Q: The site on bacterial holo-[acyl-carrier-protein] synthase mixes oily side chains with lysines and arginines. What chemical problem does that set for a binder?

A: It has to cover nonpolar surface while leaving nearby charges either paired or in water. Every structure and change in binding discussed here comes from computation, not measurement.

Q: The target sequence is: MIHGIGIDTVEISKFKRAMDRWGDKLNARLFTPAELAYCLGQRSPERHLSARFAAKVSFFKALGRNVGYLEVEVAKDASGAPALLSKAIEKGMSVSVSISHDGDLSIAQTVIERAN

The starting minibinder, 70 residues long, is: GVTDSPKFKEQVEILKKVARKYAKEYGLDKKDMKLAVKRFAKQNPELFPGWTDEEIDLQFDIFLLHFKNQ

If you try Leu58 to Val in the binder, what outcome do you anticipate?

A: A decline in predicted binding. Leu58 sits on helix 3, the main contact helix, against the target's Trp22, Lys25, Leu26 and Arg29. Valine keeps only Trp22 and Arg29, and binder Thr3 and Lys68 also lose contacts. It is probably too small here, so leucine stays.

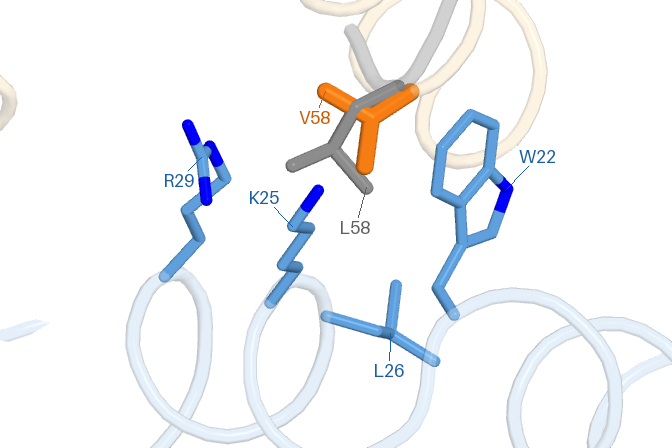
Leu58 to Val, with the old side chain gray, the new one orange, and target Trp22, Lys25, Leu26 and Arg29 blue. The close-ups each come from a single predicted structure, whose polar contacts are dashed; the discussion ignores those that don't recur across predictions.

Q: Will the target be bound less tightly after Glu13 to Val, Glu55 to Asp, Gln59 to Asn and Lys68 to Asp together?

A: Yes, less tightly, by prediction. The binder gives up Glu13's hydrogen bond to target Asn66, Glu55's salt bridge to target Arg29 and Lys68's hydrogen bond to the backbone of target Thr9. A new hydrogen bond from Asn59 to Arg29 apparently cannot compensate, though this variant cannot apportion the blame.

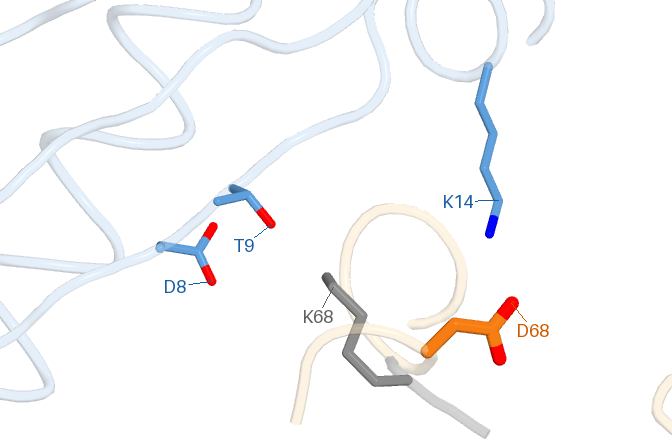
Lys68 to Asp, near target Asp8, Thr9 and Lys14.

Q: Should I expect Leu58 to Ile to leave binding intact, or change it?

A: Expect it to stay intact, with the running best unchanged. Isoleucine, like valine, keeps target Trp22 and Arg29 while losing Lys25 and Leu26, so those losses alone don't explain valine's decline. Retaining leucine's nonpolar bulk may be what matters.

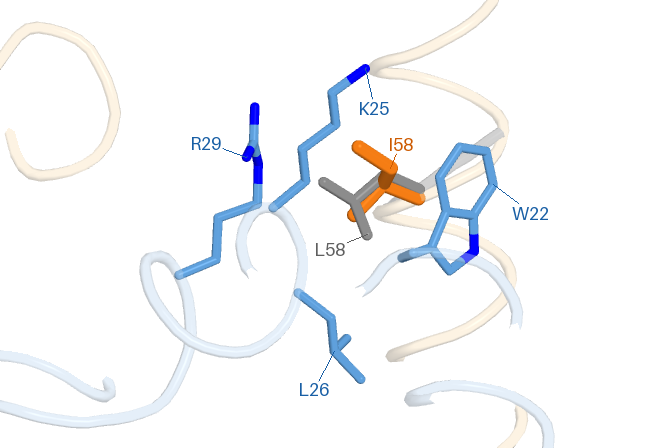
Leu58 to Ile, beside target Trp22, Lys25, Leu26 and Arg29.

Q: Does His66 to Ser disrupt association with the target?

A: No, it is predicted to promote association. Histidine, at the end of helix 3, rests against target Phe53. Serine touches both Phe53 and Val57, and binder Lys68 gains a salt bridge to target Asp8. A smaller side chain may let this end settle closer. This variant becomes the running best.

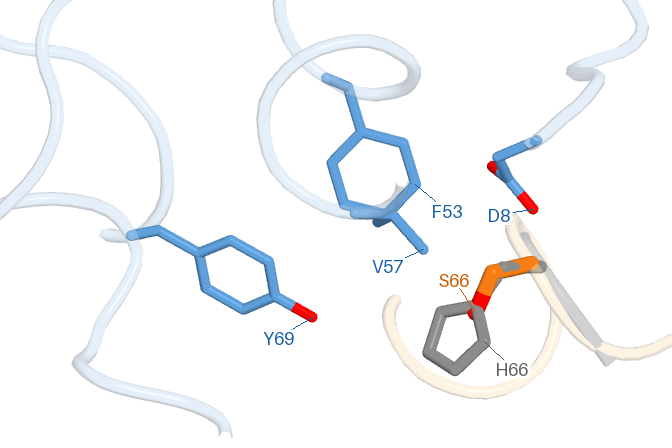
His66 to Ser, with target Asp8, Phe53, Val57 and Tyr69.

Q: Where does the Asn69 to Ser variant stand relative to the running best?

A: Level with it in predicted binding. Neither side chain at this binder loop position makes lasting contact with the target, which probably explains the indifference. The mutation is not kept.

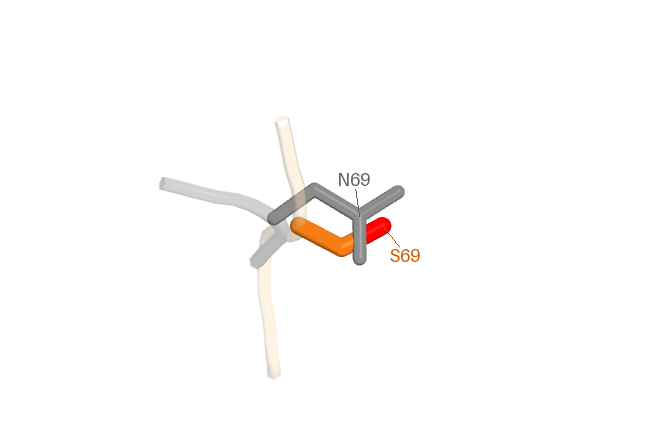
Asn69 to Ser, with no target residue near enough to draw.

Q: With Ser66 in place, what do you anticipate from Leu58 to Ile?

A: Essentially no change in computed binding. Isoleucine again holds target Trp22 and Arg29 and lets go of Lys25 and Leu26, while binder Thr3 slips off Arg29. The running best keeps leucine.

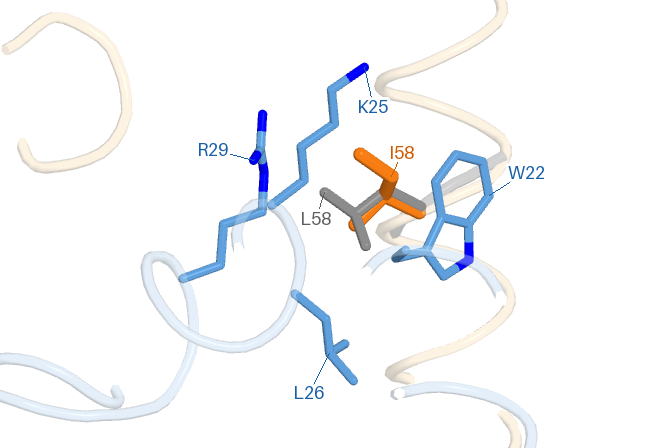
Leu58 to Ile, among target Trp22, Lys25, Leu26 and Arg29.

Q: Will the target be held less tightly after Gln59 to Asn alone?

A: Yes, the modelled hold is weaker. Either amide on helix 3 only grazes target Arg29, so the effect seems indirect. Binder Leu58 and Ile62 lose contact with Arg29, and binder Lys9 loses its salt bridge to target Glu71, although Ser66 gains a hydrogen bond to target Asp8. Glutamine stays.

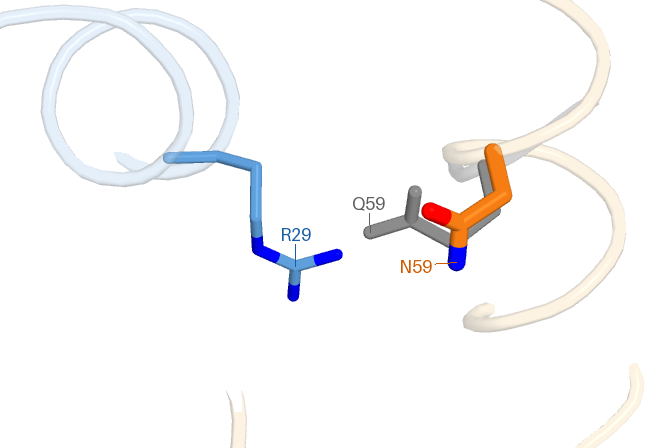
Gln59 to Asn, next to target Arg29.

Q: Should Leu65 to Phe leave binding intact, or change it?

A: It is predicted to leave it intact. Leu65, on helix 3, lies against target Lys14, Phe15 and Phe53, and the larger ring also reaches Ala18 and Leu26. However, binder Ile62 loses target Arg29, and Ser66 trades target Phe53 and Val57 for a hydrogen bond to Asp8. Gains and losses may cancel, and the running best stands.

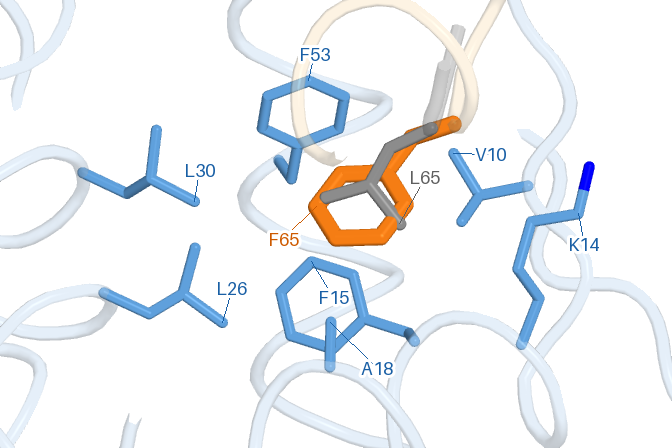
Leu65 to Phe, amid target Lys14, Phe15, Ala18, Leu26 and Phe53.

Q: Does Leu65 to Gln disrupt association?

A: Yes, severely, in the prediction. No reliable bound arrangement emerges, so there are no new contacts to read. Glutamine would put a polar amide where leucine meets target Phe15 and Phe53, and burying it without hydrogen-bond partners is probably costly.

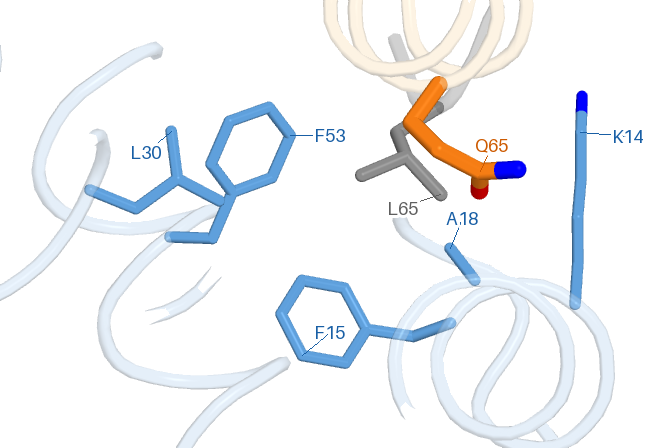
Leu65 to Gln, overlaid on the earlier design's pose, with target Lys14, Phe15, Ala18, Leu30 and Phe53.

Q: Where does a variant combining the binder's Tyr22 to Arg, Leu58 to Ile, Leu65 to Phe and Asn69 to Ser stand?

A: Ahead of the running best in predicted binding, so all four mutations carry forward. Phe65 again adds target Ala18 and Leu26, while Ile58 gives up Lys25 and Leu26. Binder positions 22, on helix 1, and 69 have no persistent target contact before or after. Three of these mutations are neutral alone, but Arg22 is never isolated, so the gain could come from it or from the combination. The contacts don't settle which.

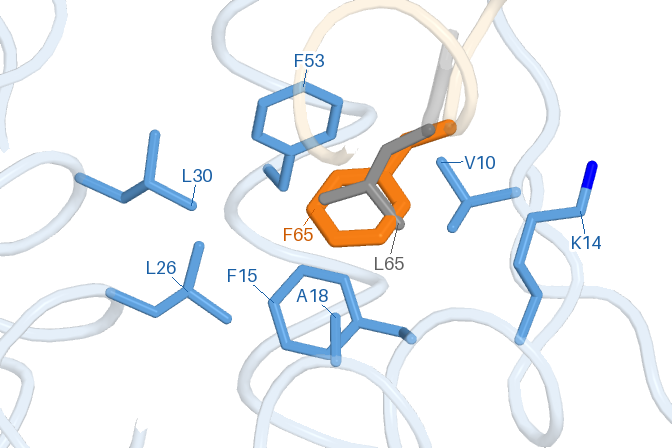
Leu65 to Phe in the combined variant, with target Lys14, Phe15, Ala18, Leu26 and Phe53.

Q: What outcome do you anticipate from Asp61 to Glu?

A: A predicted decline. Asp61, on helix 3, forms a salt bridge with target Arg21 and a hydrogen bond with target Trp22. Glutamate keeps the bridge and touches Ala18, but loses that hydrogen bond. Binder Glu13 and Leu64 lose hydrogen bonds too. The charge is the same, so the extra length may be nudging the binder out of position. Aspartate stays.

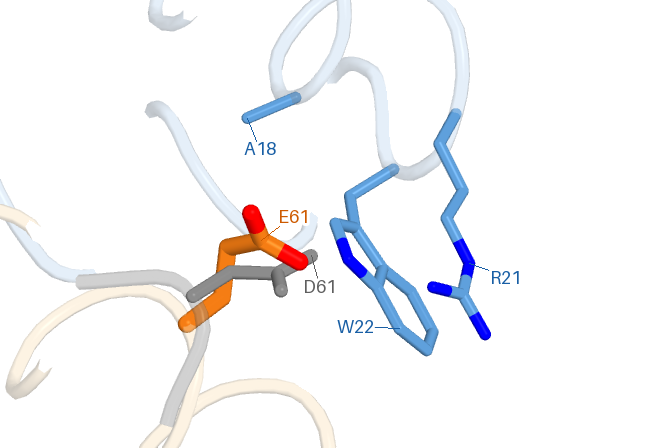
Asp61 to Glu, facing target Ala18, Arg21 and Trp22.

Q: Will binding be looser after Lys9 to Leu, Glu13 to Gly, Glu54 to Leu and Ser66 to Phe?

A: Yes, far looser by prediction, with no trustworthy model of the complex. The original side chains make polar links to the target's Val67 backbone, Asn66, Lys25 and Asp8, respectively, and none of the replacements can supply them. Glycine may also destabilize helix 1, and phenylalanine may crowd position 66, but these effects cannot be separated.

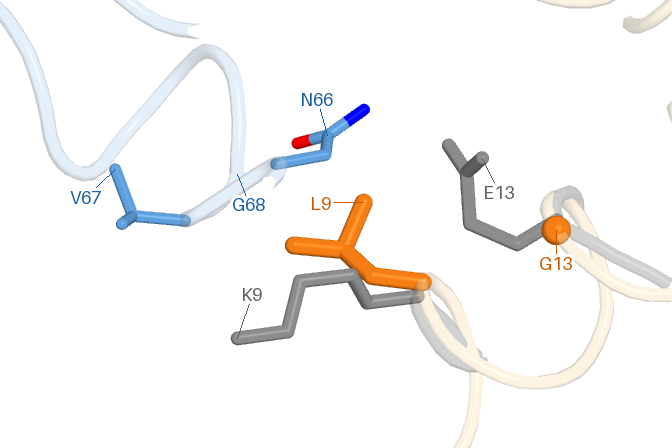
Lys9 to Leu and Glu13 to Gly, overlaid on the earlier design's pose, near target Asn66, Val67 and Gly68.

Q: Should I expect Thr3 to Tyr to preserve binding, or change it?

A: Expect a change for the better. Threonine, in the binder's opening loop, only brushes target Arg29. Tyrosine lies against Ala28 and Arg29 and hydrogen-bonds to the arginine, while binder Lys9 regains its salt bridge with target Glu71. A long ring with a polar tip plausibly suits arginine's mix of hydrocarbon and charge. This is now the running best.

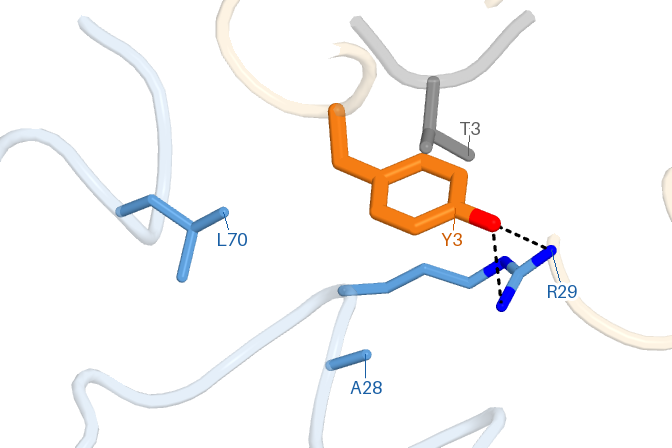
Thr3 to Tyr, with target Ala28, Arg29 and Leu70.

Q: Do Tyr3 to Trp, Lys34 to Trp, Gln59 to Glu and Ile62 to Phe together disrupt association?

A: Yes, predicted association falls sharply, and the binder cannot be placed with confidence. Ile62, on helix 3, normally nestles among target Leu26, Leu30, Phe53 and Tyr69, where a ring may not fit. The variant also removes Tyr3's hydroxyl and alters charges near target Arg21 and Arg29, so no single cause is established.

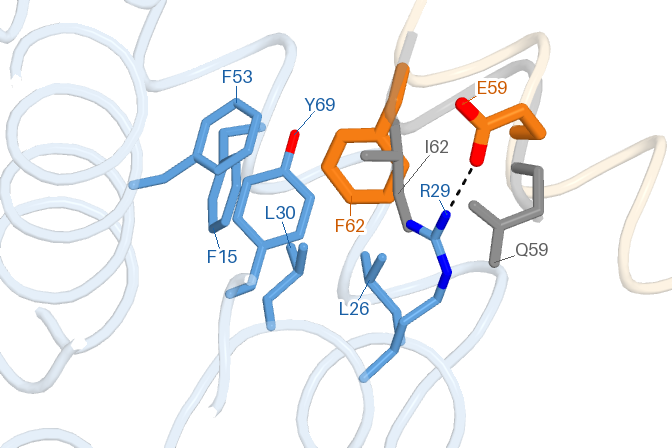
Ile62 to Phe and Gln59 to Glu, with target Phe15, Leu26, Arg29, Leu30, Phe53 and Tyr69.

Q: Where does a variant with Tyr3 to Ser, Lys9 to Ala, Trp51 to Met and Phe65 to Leu stand?

A: Behind the running best in computed binding. Ser3 loses tyrosine's hold on target Ala28 and Arg29. Ala9 touches target Asn66 in place of Val67, Gly68 and Glu71, and Leu65 no longer reaches target Ala18 or Leu26. Binder loop position 51 has no stable target contact either way. Several smaller side chains probably thin the interface together.

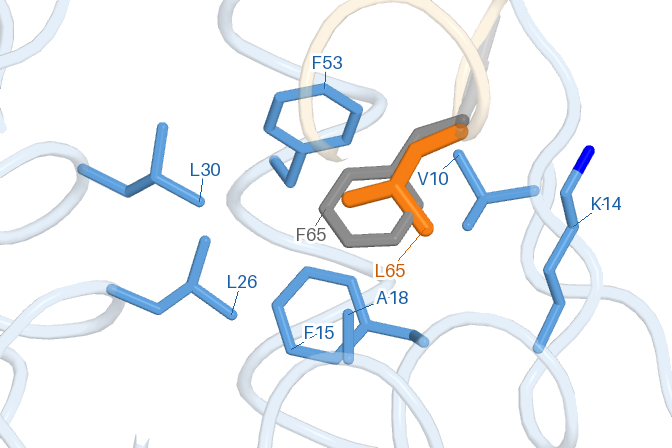
Phe65 to Leu, amid target Lys14, Phe15, Ala18, Leu26 and Phe53.

Q: What do you anticipate from Asp4 to Trp, Lys9 to Met, Lys16 to Ser and Phe65 to Glu?

A: A steep predicted decline, leaving no dependable bound structure. Glu65 would push a charge toward target Phe15 and Phe53, a likely problem given glutamine's result there. But Lys9's polar links also vanish, and the variant replaces Asp4, which touches target Leu70, and Lys16, which skims target Asn66 and Tyr69. Any of these could contribute.

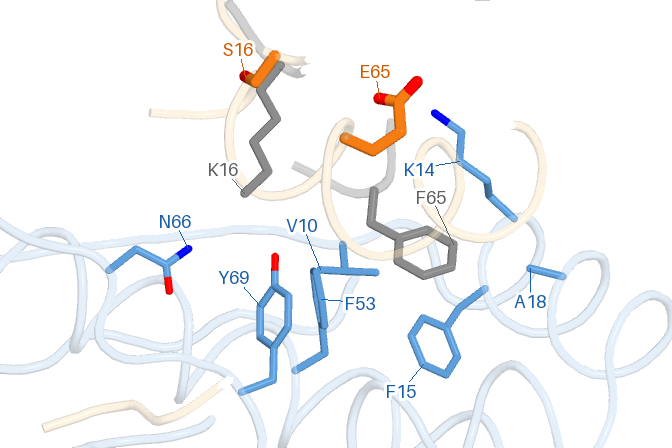
Phe65 to Glu and Lys16 to Ser, overlaid on the earlier design's pose, with target Lys14, Phe15, Phe53, Asn66 and Tyr69.

Q: With Tyr3 present, will the target be bound less tightly after Asp61 to Glu?

A: Yes, predicted binding weakens again. This time glutamate keeps the links to both target Arg21 and Trp22, so losing the Trp22 hydrogen bond cannot be the general explanation. It again touches target Ala18, while binder Phe65 shifts from target Leu26 to Val10 and Ser66 loses target Asp8. Displacement by the longer side chain would fit both results.

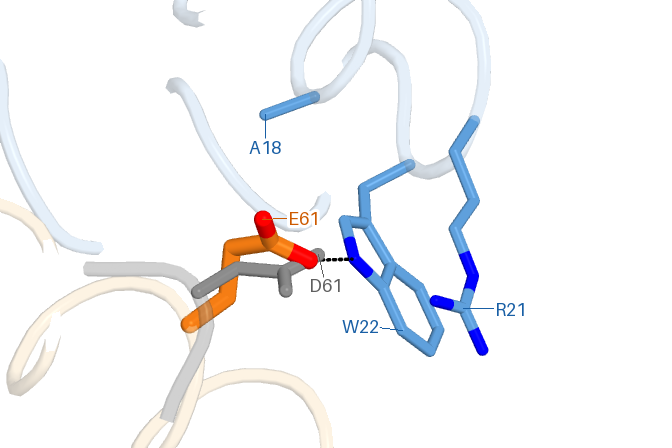
Asp61 to Glu, alongside target Ala18, Arg21 and Trp22.

Q: Which design comes out best overall?

A: The one carrying Thr3 to Tyr, Tyr22 to Arg, Leu58 to Ile, Leu65 to Phe, His66 to Ser and Asn69 to Ser. It is predicted to bind far better than the start, with a confidently modelled interface. Its sequence is: GVYDSPKFKEQVEILKKVARKRAKEYGLDKKDMKLAVKRFAKQNPELFPGWTDEEIDIQFDIFLFSFKSQ

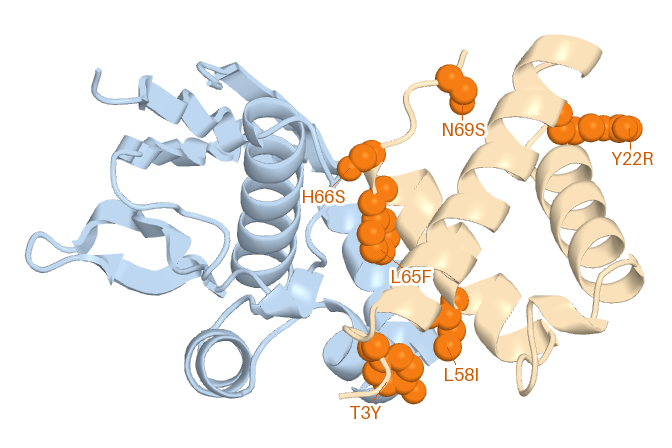
The whole final complex, with the target pale blue, the binder pale orange, and side chains that differ from the start as orange spheres.

Q: So what does this target want from a binder?

A: The predictions favor a nonpolar face on helix 3: leucine or isoleucine at 58, leucine or phenylalanine at 65, and isoleucine at 62, though that position is never varied alone. Around it, binder Glu54, Glu55 and Asp61 pair with target Lys25, Arg29 and Arg21, while binder Lys9 and Lys68 add polar links. The predictions also favor a small serine at 66, glutamine at 59 and tyrosine at 3.

They argue against polar or charged side chains at 65, shrinking 58 to valine, and stripping several polar links at once. Even with the chemistry preserved, length matters: both lengthening Asp61 and shortening Gln59 weaken predicted binding.